# A minibinder against an XRE family transcriptional regulator

The target is an XRE family transcriptional regulator from Actinomycetes.

Target sequence: MTDAHARNLDLQRQWYGEPLGDRFRRLLDRLGQSQAQLAGVLGLSAPMLSQLMSGQRAKISNPAVLSRLLQLEAMVGEPGWDALSRTEQERRIEAVRAARQTTLTVDQAKHPGAEPAAAADPVAIIQSLLRDLASASELEDAARLLAAHHPDLAEALRVLGAGRTQDARAYYAKLTARR

Starting binder: SSERRARRIATIIGYFLFFLSQPEDEAEPALIKAMMRAKNDLELQQAVIIGYYLYIDVRAANDDDQ

Modelled complex:
């Protein structure tokens, strides 16, 4: 194990609470699957999974993969997992693999409903996403719910979600200038 | 319900702003920690992910500005 691998394992402990290899091996045992099968369920190549397990790679870069890992862990941790038939276990594992369609995934975040000119306009991207989620009145209601305890968040939601584009641009410029 | 939808949107924007507040090199570790805290709460996981990808798209647009 190189110094770089050891550092990556330490980062994994910091980020995930333990080395990913320990999590993956425990999960493989509970699922009754090979590493290649688990990689397919998670949406990783087998070499990528091996690199994460050894510490050659520090992190799971795709949050959808991390979400699937957490779902698999929760699934095998439910009471009754061991009592299911193998056929039923496999059906549930396949459901996790197949659940690539959600209301708002990476694909939804890249939704082509946003105009091509908006691809270089961060405010248009934000407005398009928020309008896909809710009406202007719903966004105003959410802002009111937040106003007493989170006034900065409430302002952001109102201005970015329900406000005029030029006000949203001014707000965004102010927000990013603080960096 | 409209209230539940509004809370989901507020959560998404909250995480988006949280990621914007991070130094650029700390945003991904912050995402990982937020996901680990969400555990098996799928709706919360999705809100965190959407907030993060909104941040990524916004960051990419900023980086491409001349």
């Amino acid at each position: 194990m190189t110094d770089a691998h050891a550092r990556n394992l330490d980062l994994q402990r910091q980020w995930y609470g333990e080395p990913l290899g320990d999590r993956f091996r425990r999960l493989l045992d509970r699922l009754g699957q090979s590493q290649a099968q688990l990689a397919g369920v998670l949406g990783l190549s087998a070499p990528m999974l091996s690199q994460l397990m050894s510490g050659q790679r520090a992190k799971i870069s795709n949050p959808a993969v991390l979400s699937r890992l957490l779902q698999l862990e929760a699934m095998v941790g439910e009471p009754g997992w061991d009592a299911l038939s193998r056929t039923e276990q496999e059906r549930r594992i396949e459901a996790v693999r197949a659940a690539r369609q959600t209301t708002l995934t990476v694909d939804q975040a890249k939704h082509p409903g946003a105009e091509p000119a908006a691809a270089a306009d961060p405010v248009a991207i934000i407005q398009s996403l928020l309008r896909d989620l809710a009406s202007a009145s719903e966004l105003e209601d959410a802002a009111r719910l937040l106003a007493a305890h989170h006034p900065d968040l409430a302002e952001a939601l109102r201005v970015l979600g329900a406000g005029r584009t030029q006000d949203a641009r001014a707000y965004y410029a102010k927000l990013t200038a603080r960096r | 319900s409209s209230e539940r939808r509004a809370r989901r949107i507020a959560t998404i924007i909250g995480y988006f702003l949280f990621f914007l507040s991070q130094p650029e090199d700390e945003a991904e570790p912050a995402l990982i920690k937020a996901m680990m805290r969400a555990k098996n709460d799928l709706e919360l996981q999705q809100a965190v992910i959407i907030g993060y990808y909104l941040y990524i798209d916004v960051r990419a647009a900023n980086d491409d500005d001349q």

All structures and effects on binding described here come from computational prediction rather than laboratory measurement.

## Contacts along the binder's helices

Trial 1. The Ala6→Lys + Gln46→Asp variant is predicted to associate with the target less readily than the template, meaning the best design so far, here the starting binder. In helix 1, Lys6 keeps alanine's contact with target Ala142, reaches Leu145 and forms a salt bridge with Asp141. In helix 3, the shorter Asp46 loses target Thr102, and binder Gln45 stops resting against target Ser67. These losses may outweigh the new bridge, though neither mutation is tested alone.

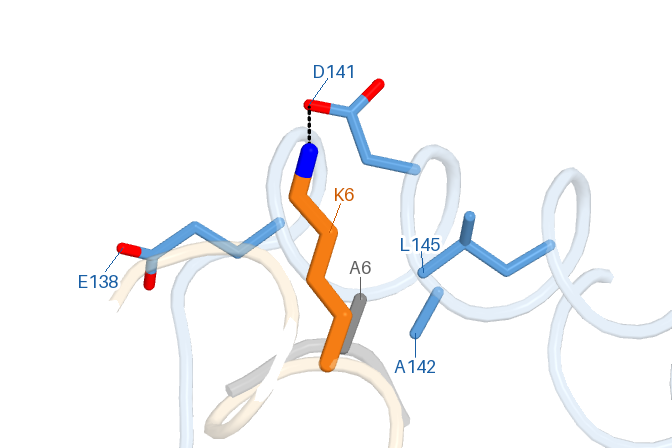
Ala6→Lys near target Asp141, Ala142 and Leu145, with the old side chain gray, the new one orange and target residues blue. Only one of the repeated predictions is pictured each time, with dashes for its possible hydrogen bonds; the description keeps to bonds found in a majority of the models.

Trial 2. Leu20→His + Ile32→Ser yields a far looser predicted binder than the template. Leu20, in helix 1, lies against target Leu175, and Ile32, in helix 2, against target Trp15 and Tyr16. The variant cannot be placed reliably on the target. Putting polar side chains into two hydrophobic contacts is a plausible cause.

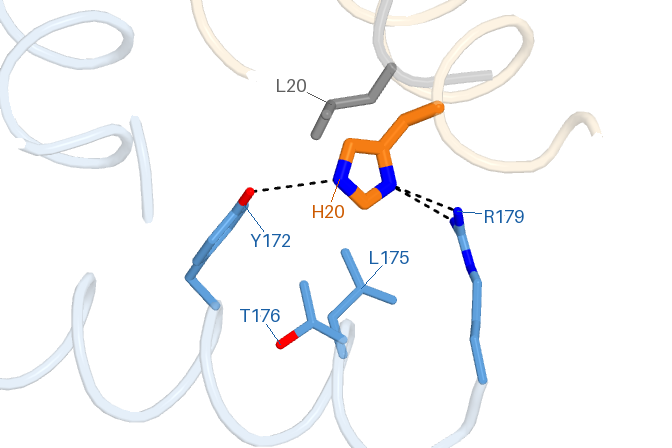
Leu20→His near target Tyr172, Leu175 and Arg179.

## Around target Pro63 and binder helix 1

Trial 3. The Arg5→Lys + Tyr53→Ile variant is expected to bind less tightly than the template. Lys5, in helix 1, keeps the salt bridge to target Glu138 and adds contacts with Leu133 and Ala134. Ile53, in helix 3, stays on target Pro63 but trades Val106 for Leu66. The binder shifts, and its Glu28 switches salt-bridge partner from target Lys59 to Arg23, possibly a poorer arrangement.

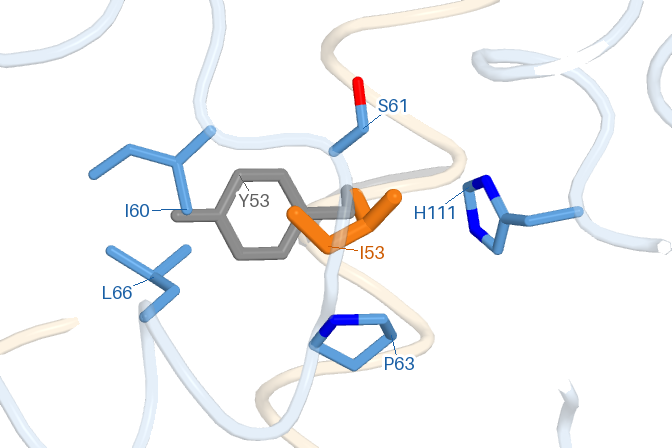
Tyr53→Ile near target Pro63 and Leu66, with the old binder laid onto the new pose.

Trial 4. The Tyr53→Asp variant is likely, as modelled, to bind less avidly than the template. Tyrosine lies against target Pro63 and Val106, whereas aspartate only grazes Leu104. A short, negatively charged side chain is costly to take out of water and probably suits this nonpolar patch poorly.

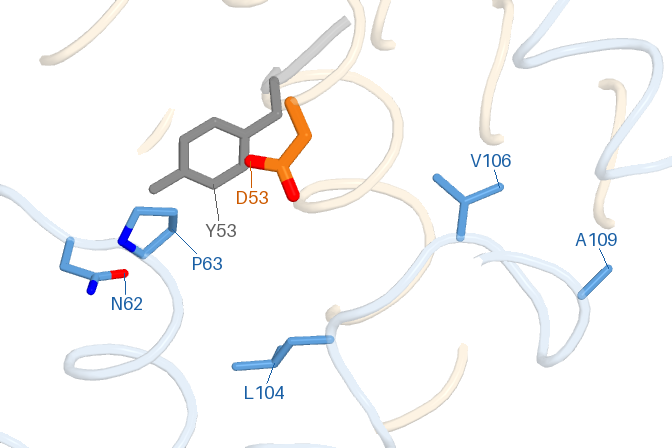
Tyr53→Asp near target Pro63, Leu104 and Val106.

Trial 5. By the model's reckoning, the Leu17→Tyr + Ile32→Leu variant is a much weaker binder than the template. Leu17, in helix 1, meets target Leu153, and binder Ile32 meets target Trp15 and Tyr16, but the variant has no trustworthy pose to compare. Tyrosine may be too bulky, or leucine's different branching may fit the aromatic pair badly.

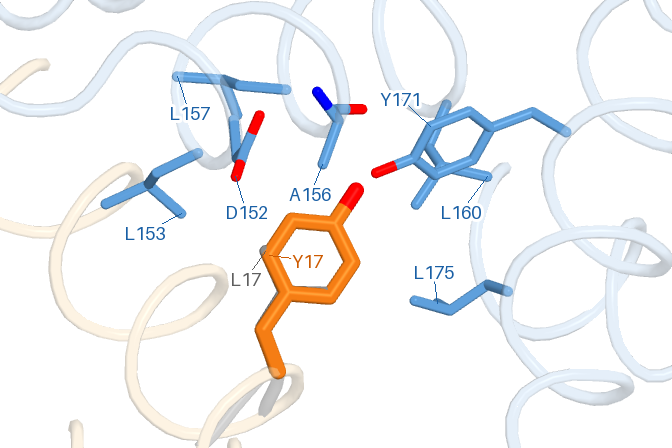
Leu17→Tyr near target Leu153, Ala156 and Leu175, with the variant laid onto the template's pose.

Trial 6. The Arg8→Ile variant is computed to associate about as readily as the template, which is retained. Arg8, in helix 1, only brushes target Leu133, and isoleucine finds no lasting partner. Binder Glu3 gains contact with target Leu145, but position 8 itself seems peripheral.

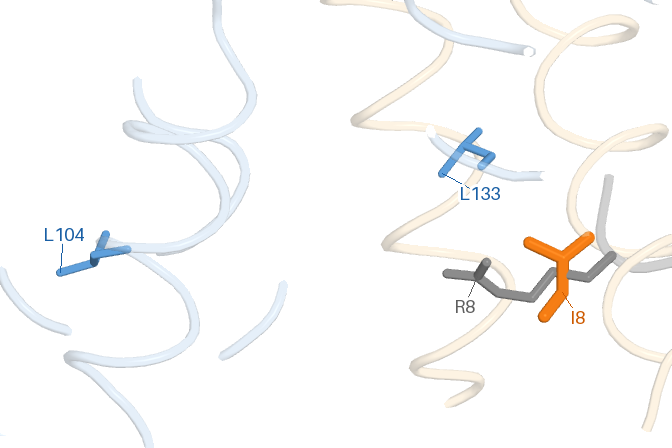
Arg8→Ile near target Leu104 and Leu133.

Trial 7. Leu42→Lys + Tyr53→Met gives a far looser binder than the template in the prediction. In helix 3, Lys42 loses leucine's faint contact with target Ser67 and Gln71, while Met53 settles against target Ser61, Pro63 and Leu66. The binder moves as in trial 3: its Glu28 leaves target Lys59 for Tyr16 and Arg23, and its Pro29 leaves target Trp15. This shift may contribute, as may the new charge.

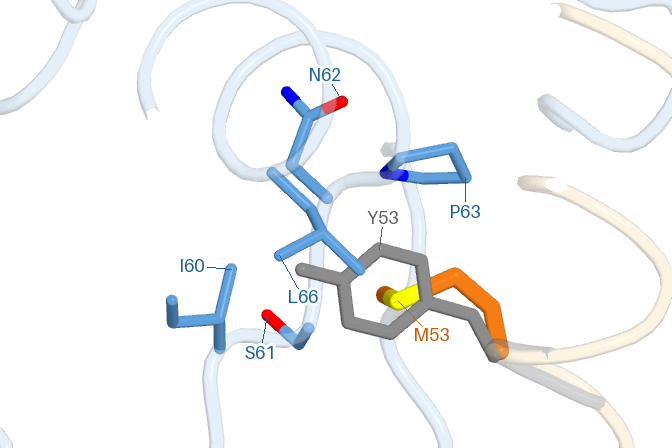
Tyr53→Met near target Ser61, Pro63 and Leu66, with the old binder laid onto the new pose.

## The target surface from Ile126 to Leu157

Trial 8. The Arg5→Lys variant should, by prediction, bind more tightly than the template, and it becomes the new template. Both side chains pair with target Glu138, but lysine also nestles against Ala134, which may explain the gain. Since this mutation helps alone, the loss in trial 3 points to Tyr53→Ile.

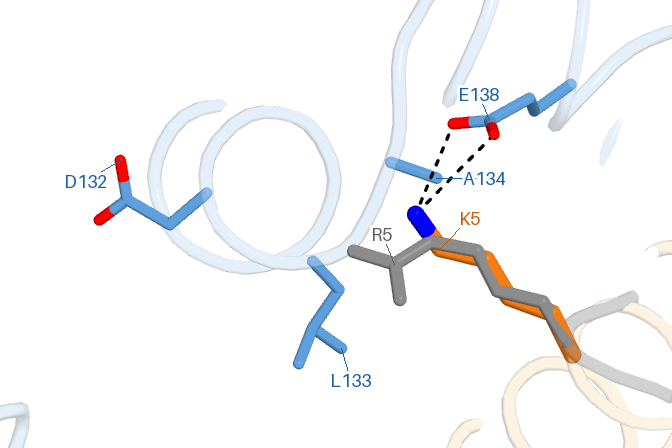
Arg5→Lys near target Leu133, Ala134 and Glu138.

Trial 9. The Gly14→Ala + Leu31→Met variant is expected to bind more avidly than the template, and both mutations are carried forward. In helix 1, alanine's methyl group meets target Leu153, which glycine scarcely reaches. Alanine also generally stabilizes helices. In helix 2, Met31 keeps leucine's contact with target Pro63, now joined by binder Met35. Binder Glu28 gains a hydrogen bond to target Ser61, though binder Asn40 leaves target Ala74. Either mutation could be responsible.

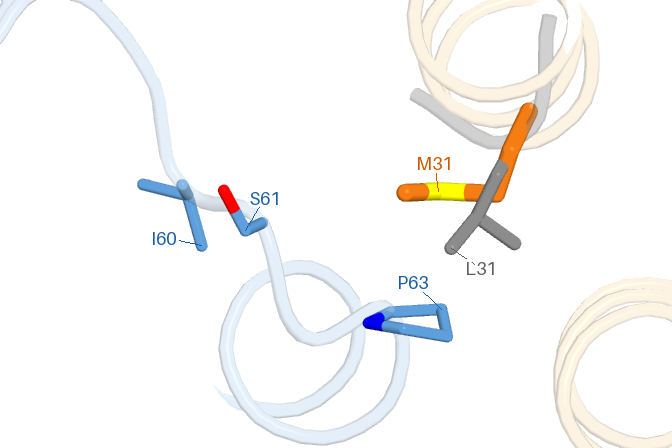
Leu31→Met near target Ile60, Ser61 and Pro63.

Trial 10. The model rates the Phe16→Leu + Asp64→Ser variant a weaker binder than the template. Position 16, in helix 1, still touches target Ile126, and position 64, in helix 3, remains marginal near target Ala120. Binder Val58 loses target Ile125, while binder Asp57 gains a hydrogen bond to target His111. Leucine may cover target Ile126 less fully than the ring does.

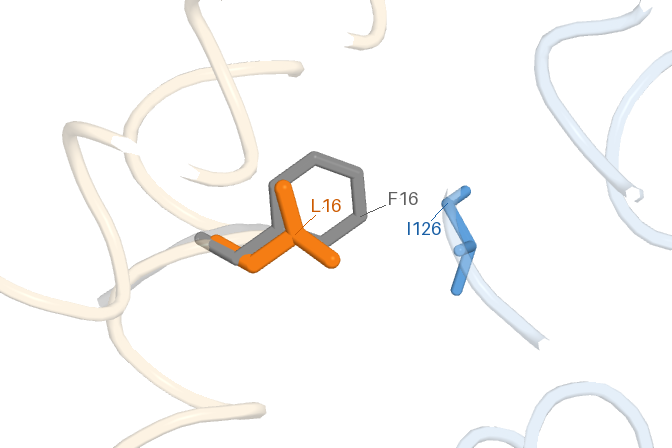
Phe16→Leu beside target Ile126.

Trial 11. The Phe16→Tyr + Asp64→Asn variant is predicted to associate far less readily than the template. Neither new side chain holds a stable contact, so position 16 gives up target Ile126. Binder Met35 and Lys39 also lose target Leu70. Tyrosine's hydroxyl may be unwelcome in this hydrophobic spot, but position 64 changes in both trials at Phe16, so the cause remains uncertain.

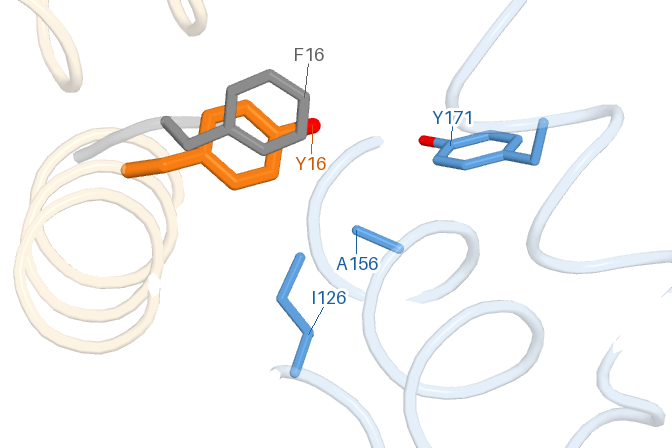
Phe16→Tyr near target Ile126, Ala156 and Tyr171.

Trial 12. Ile9→Leu + Asn62→Glu yields a tighter predicted binder, which takes over as the template. In helix 1, Leu9 keeps target Leu139 and Leu157 and adds Leu133 and Ala134. In helix 3, Glu62 preserves the hydrogen bond to target Tyr172 and adds a salt bridge to Arg179, perhaps offsetting the like charge of binder Arg59, now close by. Fuller packing and charge pairing could both help, even though binder Lys5 loses target Leu133 and Ala134.

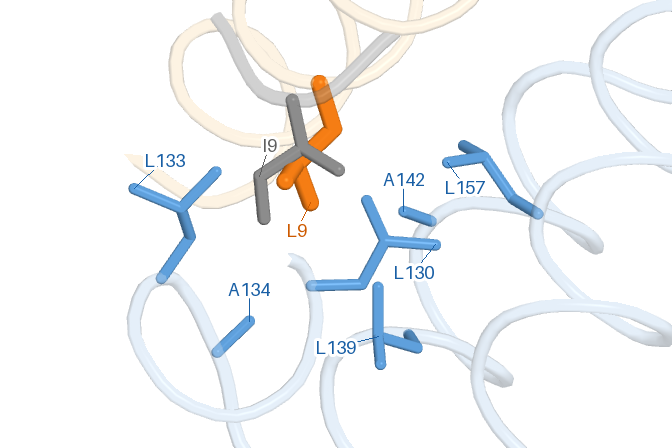
Ile9→Leu among target Leu133, Ala134, Leu139 and Leu157.

Trial 13. The Lys5→Arg variant is expected to bind about as well as the template, so lysine stays. Both residues lie against target Glu138 and pair with its charge. Lysine's earlier advantage may have vanished along with its contact to target Ala134, suggesting that a mutation's value depends on its neighbours.

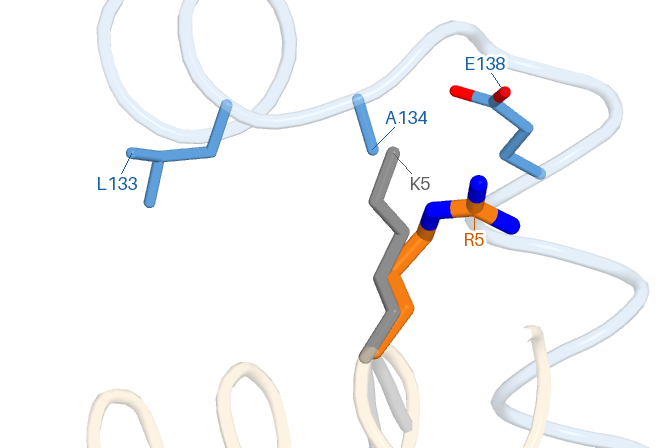
Lys5→Arg near target Leu133, Ala134 and Glu138.

## The target segment from Lys59 to Leu70

Trial 14. The Glu28→Thr + Glu62→Tyr variant is likely, as computed, to bind less avidly than the template. Thr28, in helix 2, still touches target Lys59 and Ser61, but without the salt bridge or hydrogen bond. Binder Tyr62 holds neither target Tyr172 nor Arg179. Removing two acids that face basic residues probably costs more than the packing gained along helix 2 returns.

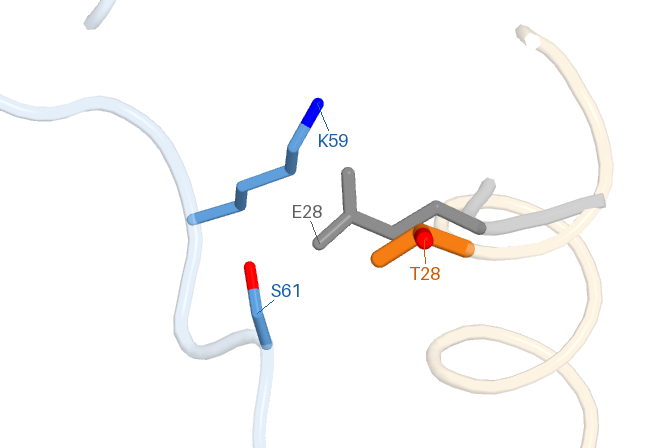
Glu28→Thr beside target Lys59 and Ser61.

Trial 15. By the model's estimate, the Met31→Tyr + Asp57→Leu variant is a weaker binder than the template. Tyr31 keeps target Pro63, hydrogen-bonds to its backbone and reaches Leu66. Leu57, in helix 3, firms up a glancing contact with target Ile125. Yet binder Glu28 loses target Ser61, and binder Ile32 loses target Lys59. The larger ring may unsettle its neighbours, but the contacts give no clear explanation.

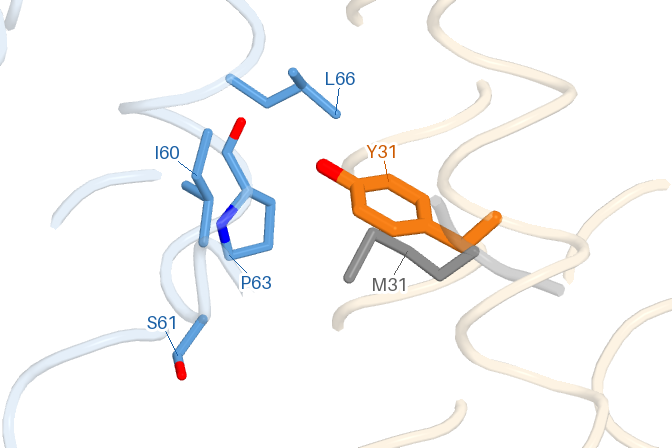
Met31→Tyr near target Ser61, Pro63 and Leu66.

Trial 16. The Tyr53→Lys variant is predicted to associate about as readily as the template, which stays unchanged. Tyrosine's hydrogen bond to target Asn62 and its contact with Pro63 disappear, and lysine has no settled partner. Binder Met35 gains target Pro63 and Leu70, and binder Ile50 gains target Leu133, which may compensate. On this template the ring appears dispensable.

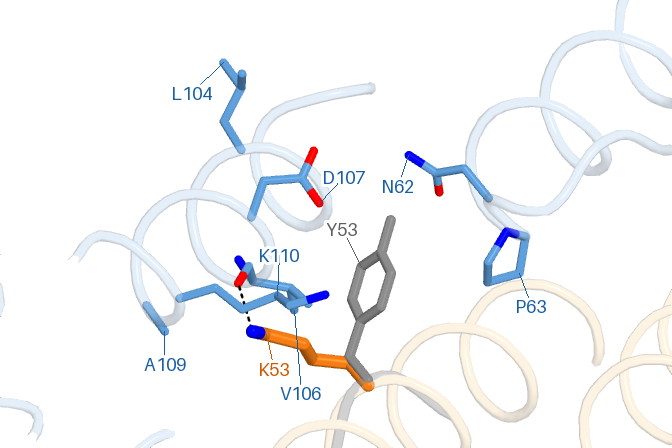
Tyr53→Lys near target Asn62, Pro63 and Val106.

Trial 17. Met35→Val yields a looser modelled binder than the template. From helix 2, methionine spans target Leu66 and Ser67, whereas valine reaches only Leu66. Shorter reach is a likely reason, and valine's branching near the backbone also tends to suit helices poorly.

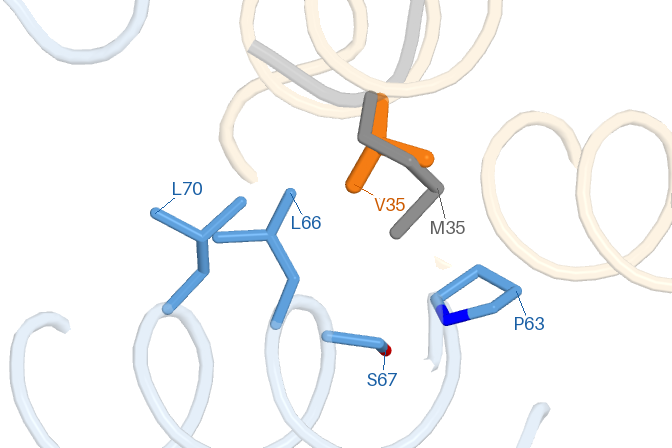
Met35→Val near target Leu66, Ser67 and Leu70.

## The whole interface

The best design comes from trial 12 and carries Arg5→Lys + Ile9→Leu + Gly14→Ala + Leu31→Met + Asn62→Glu. It is predicted to bind far better than the starting binder, with a confidently modelled interface.

Final binder: SSERKARRLATIIAYFLFFLSQPEDEAEPAMIKAMMRAKNDLELQQAVIIGYYLYIDVRAAEDDDQ

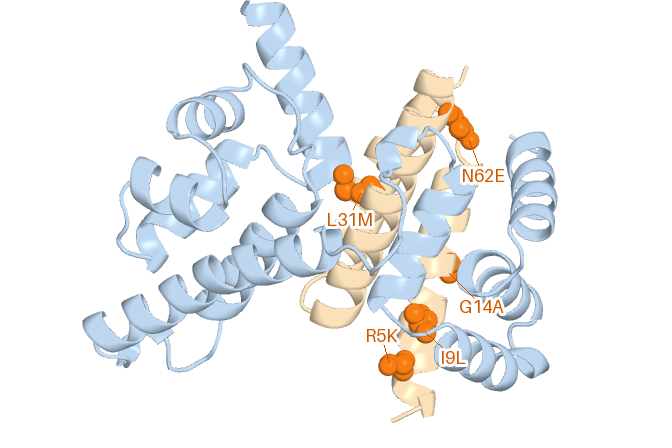
The final complex, with the target pale blue, the binder pale orange and side chains that differ from the start as orange spheres.

The predictions favor a broad hydrophobic face supported by complementary charges. On binder helix 1, that means leucine at 9, alanine at 14 and phenylalanine at 16, alongside Ile13, Leu17 and Leu20, covering target Ile126, Leu139, Leu153, Leu157 and Leu175. On helix 2, it means Ile32 against target Trp15 and Tyr16, and long, flexible methionines at 31 and 35 along target Pro63 to Ser67. On helix 3, Leu54 and Val58, neither of them varied, cover target Ile125 and Ile126.

The favored charges are lysine or arginine at binder position 5, facing target Glu138, and glutamates at 28 and 62, facing target Lys59 and Arg179. Binder position 8 tolerates isoleucine, and 53 accepts tyrosine or, in the final design, lysine.

The predictions argue against aspartate or isoleucine at binder position 53 and valine at 35. Less certainly, because the mutations come in pairs, they also disfavor polar residues at 20 and 32, tyrosine at 16, 17 or 31, lysine at 42 combined with methionine at 53, and giving up the two salt-bridging glutamates.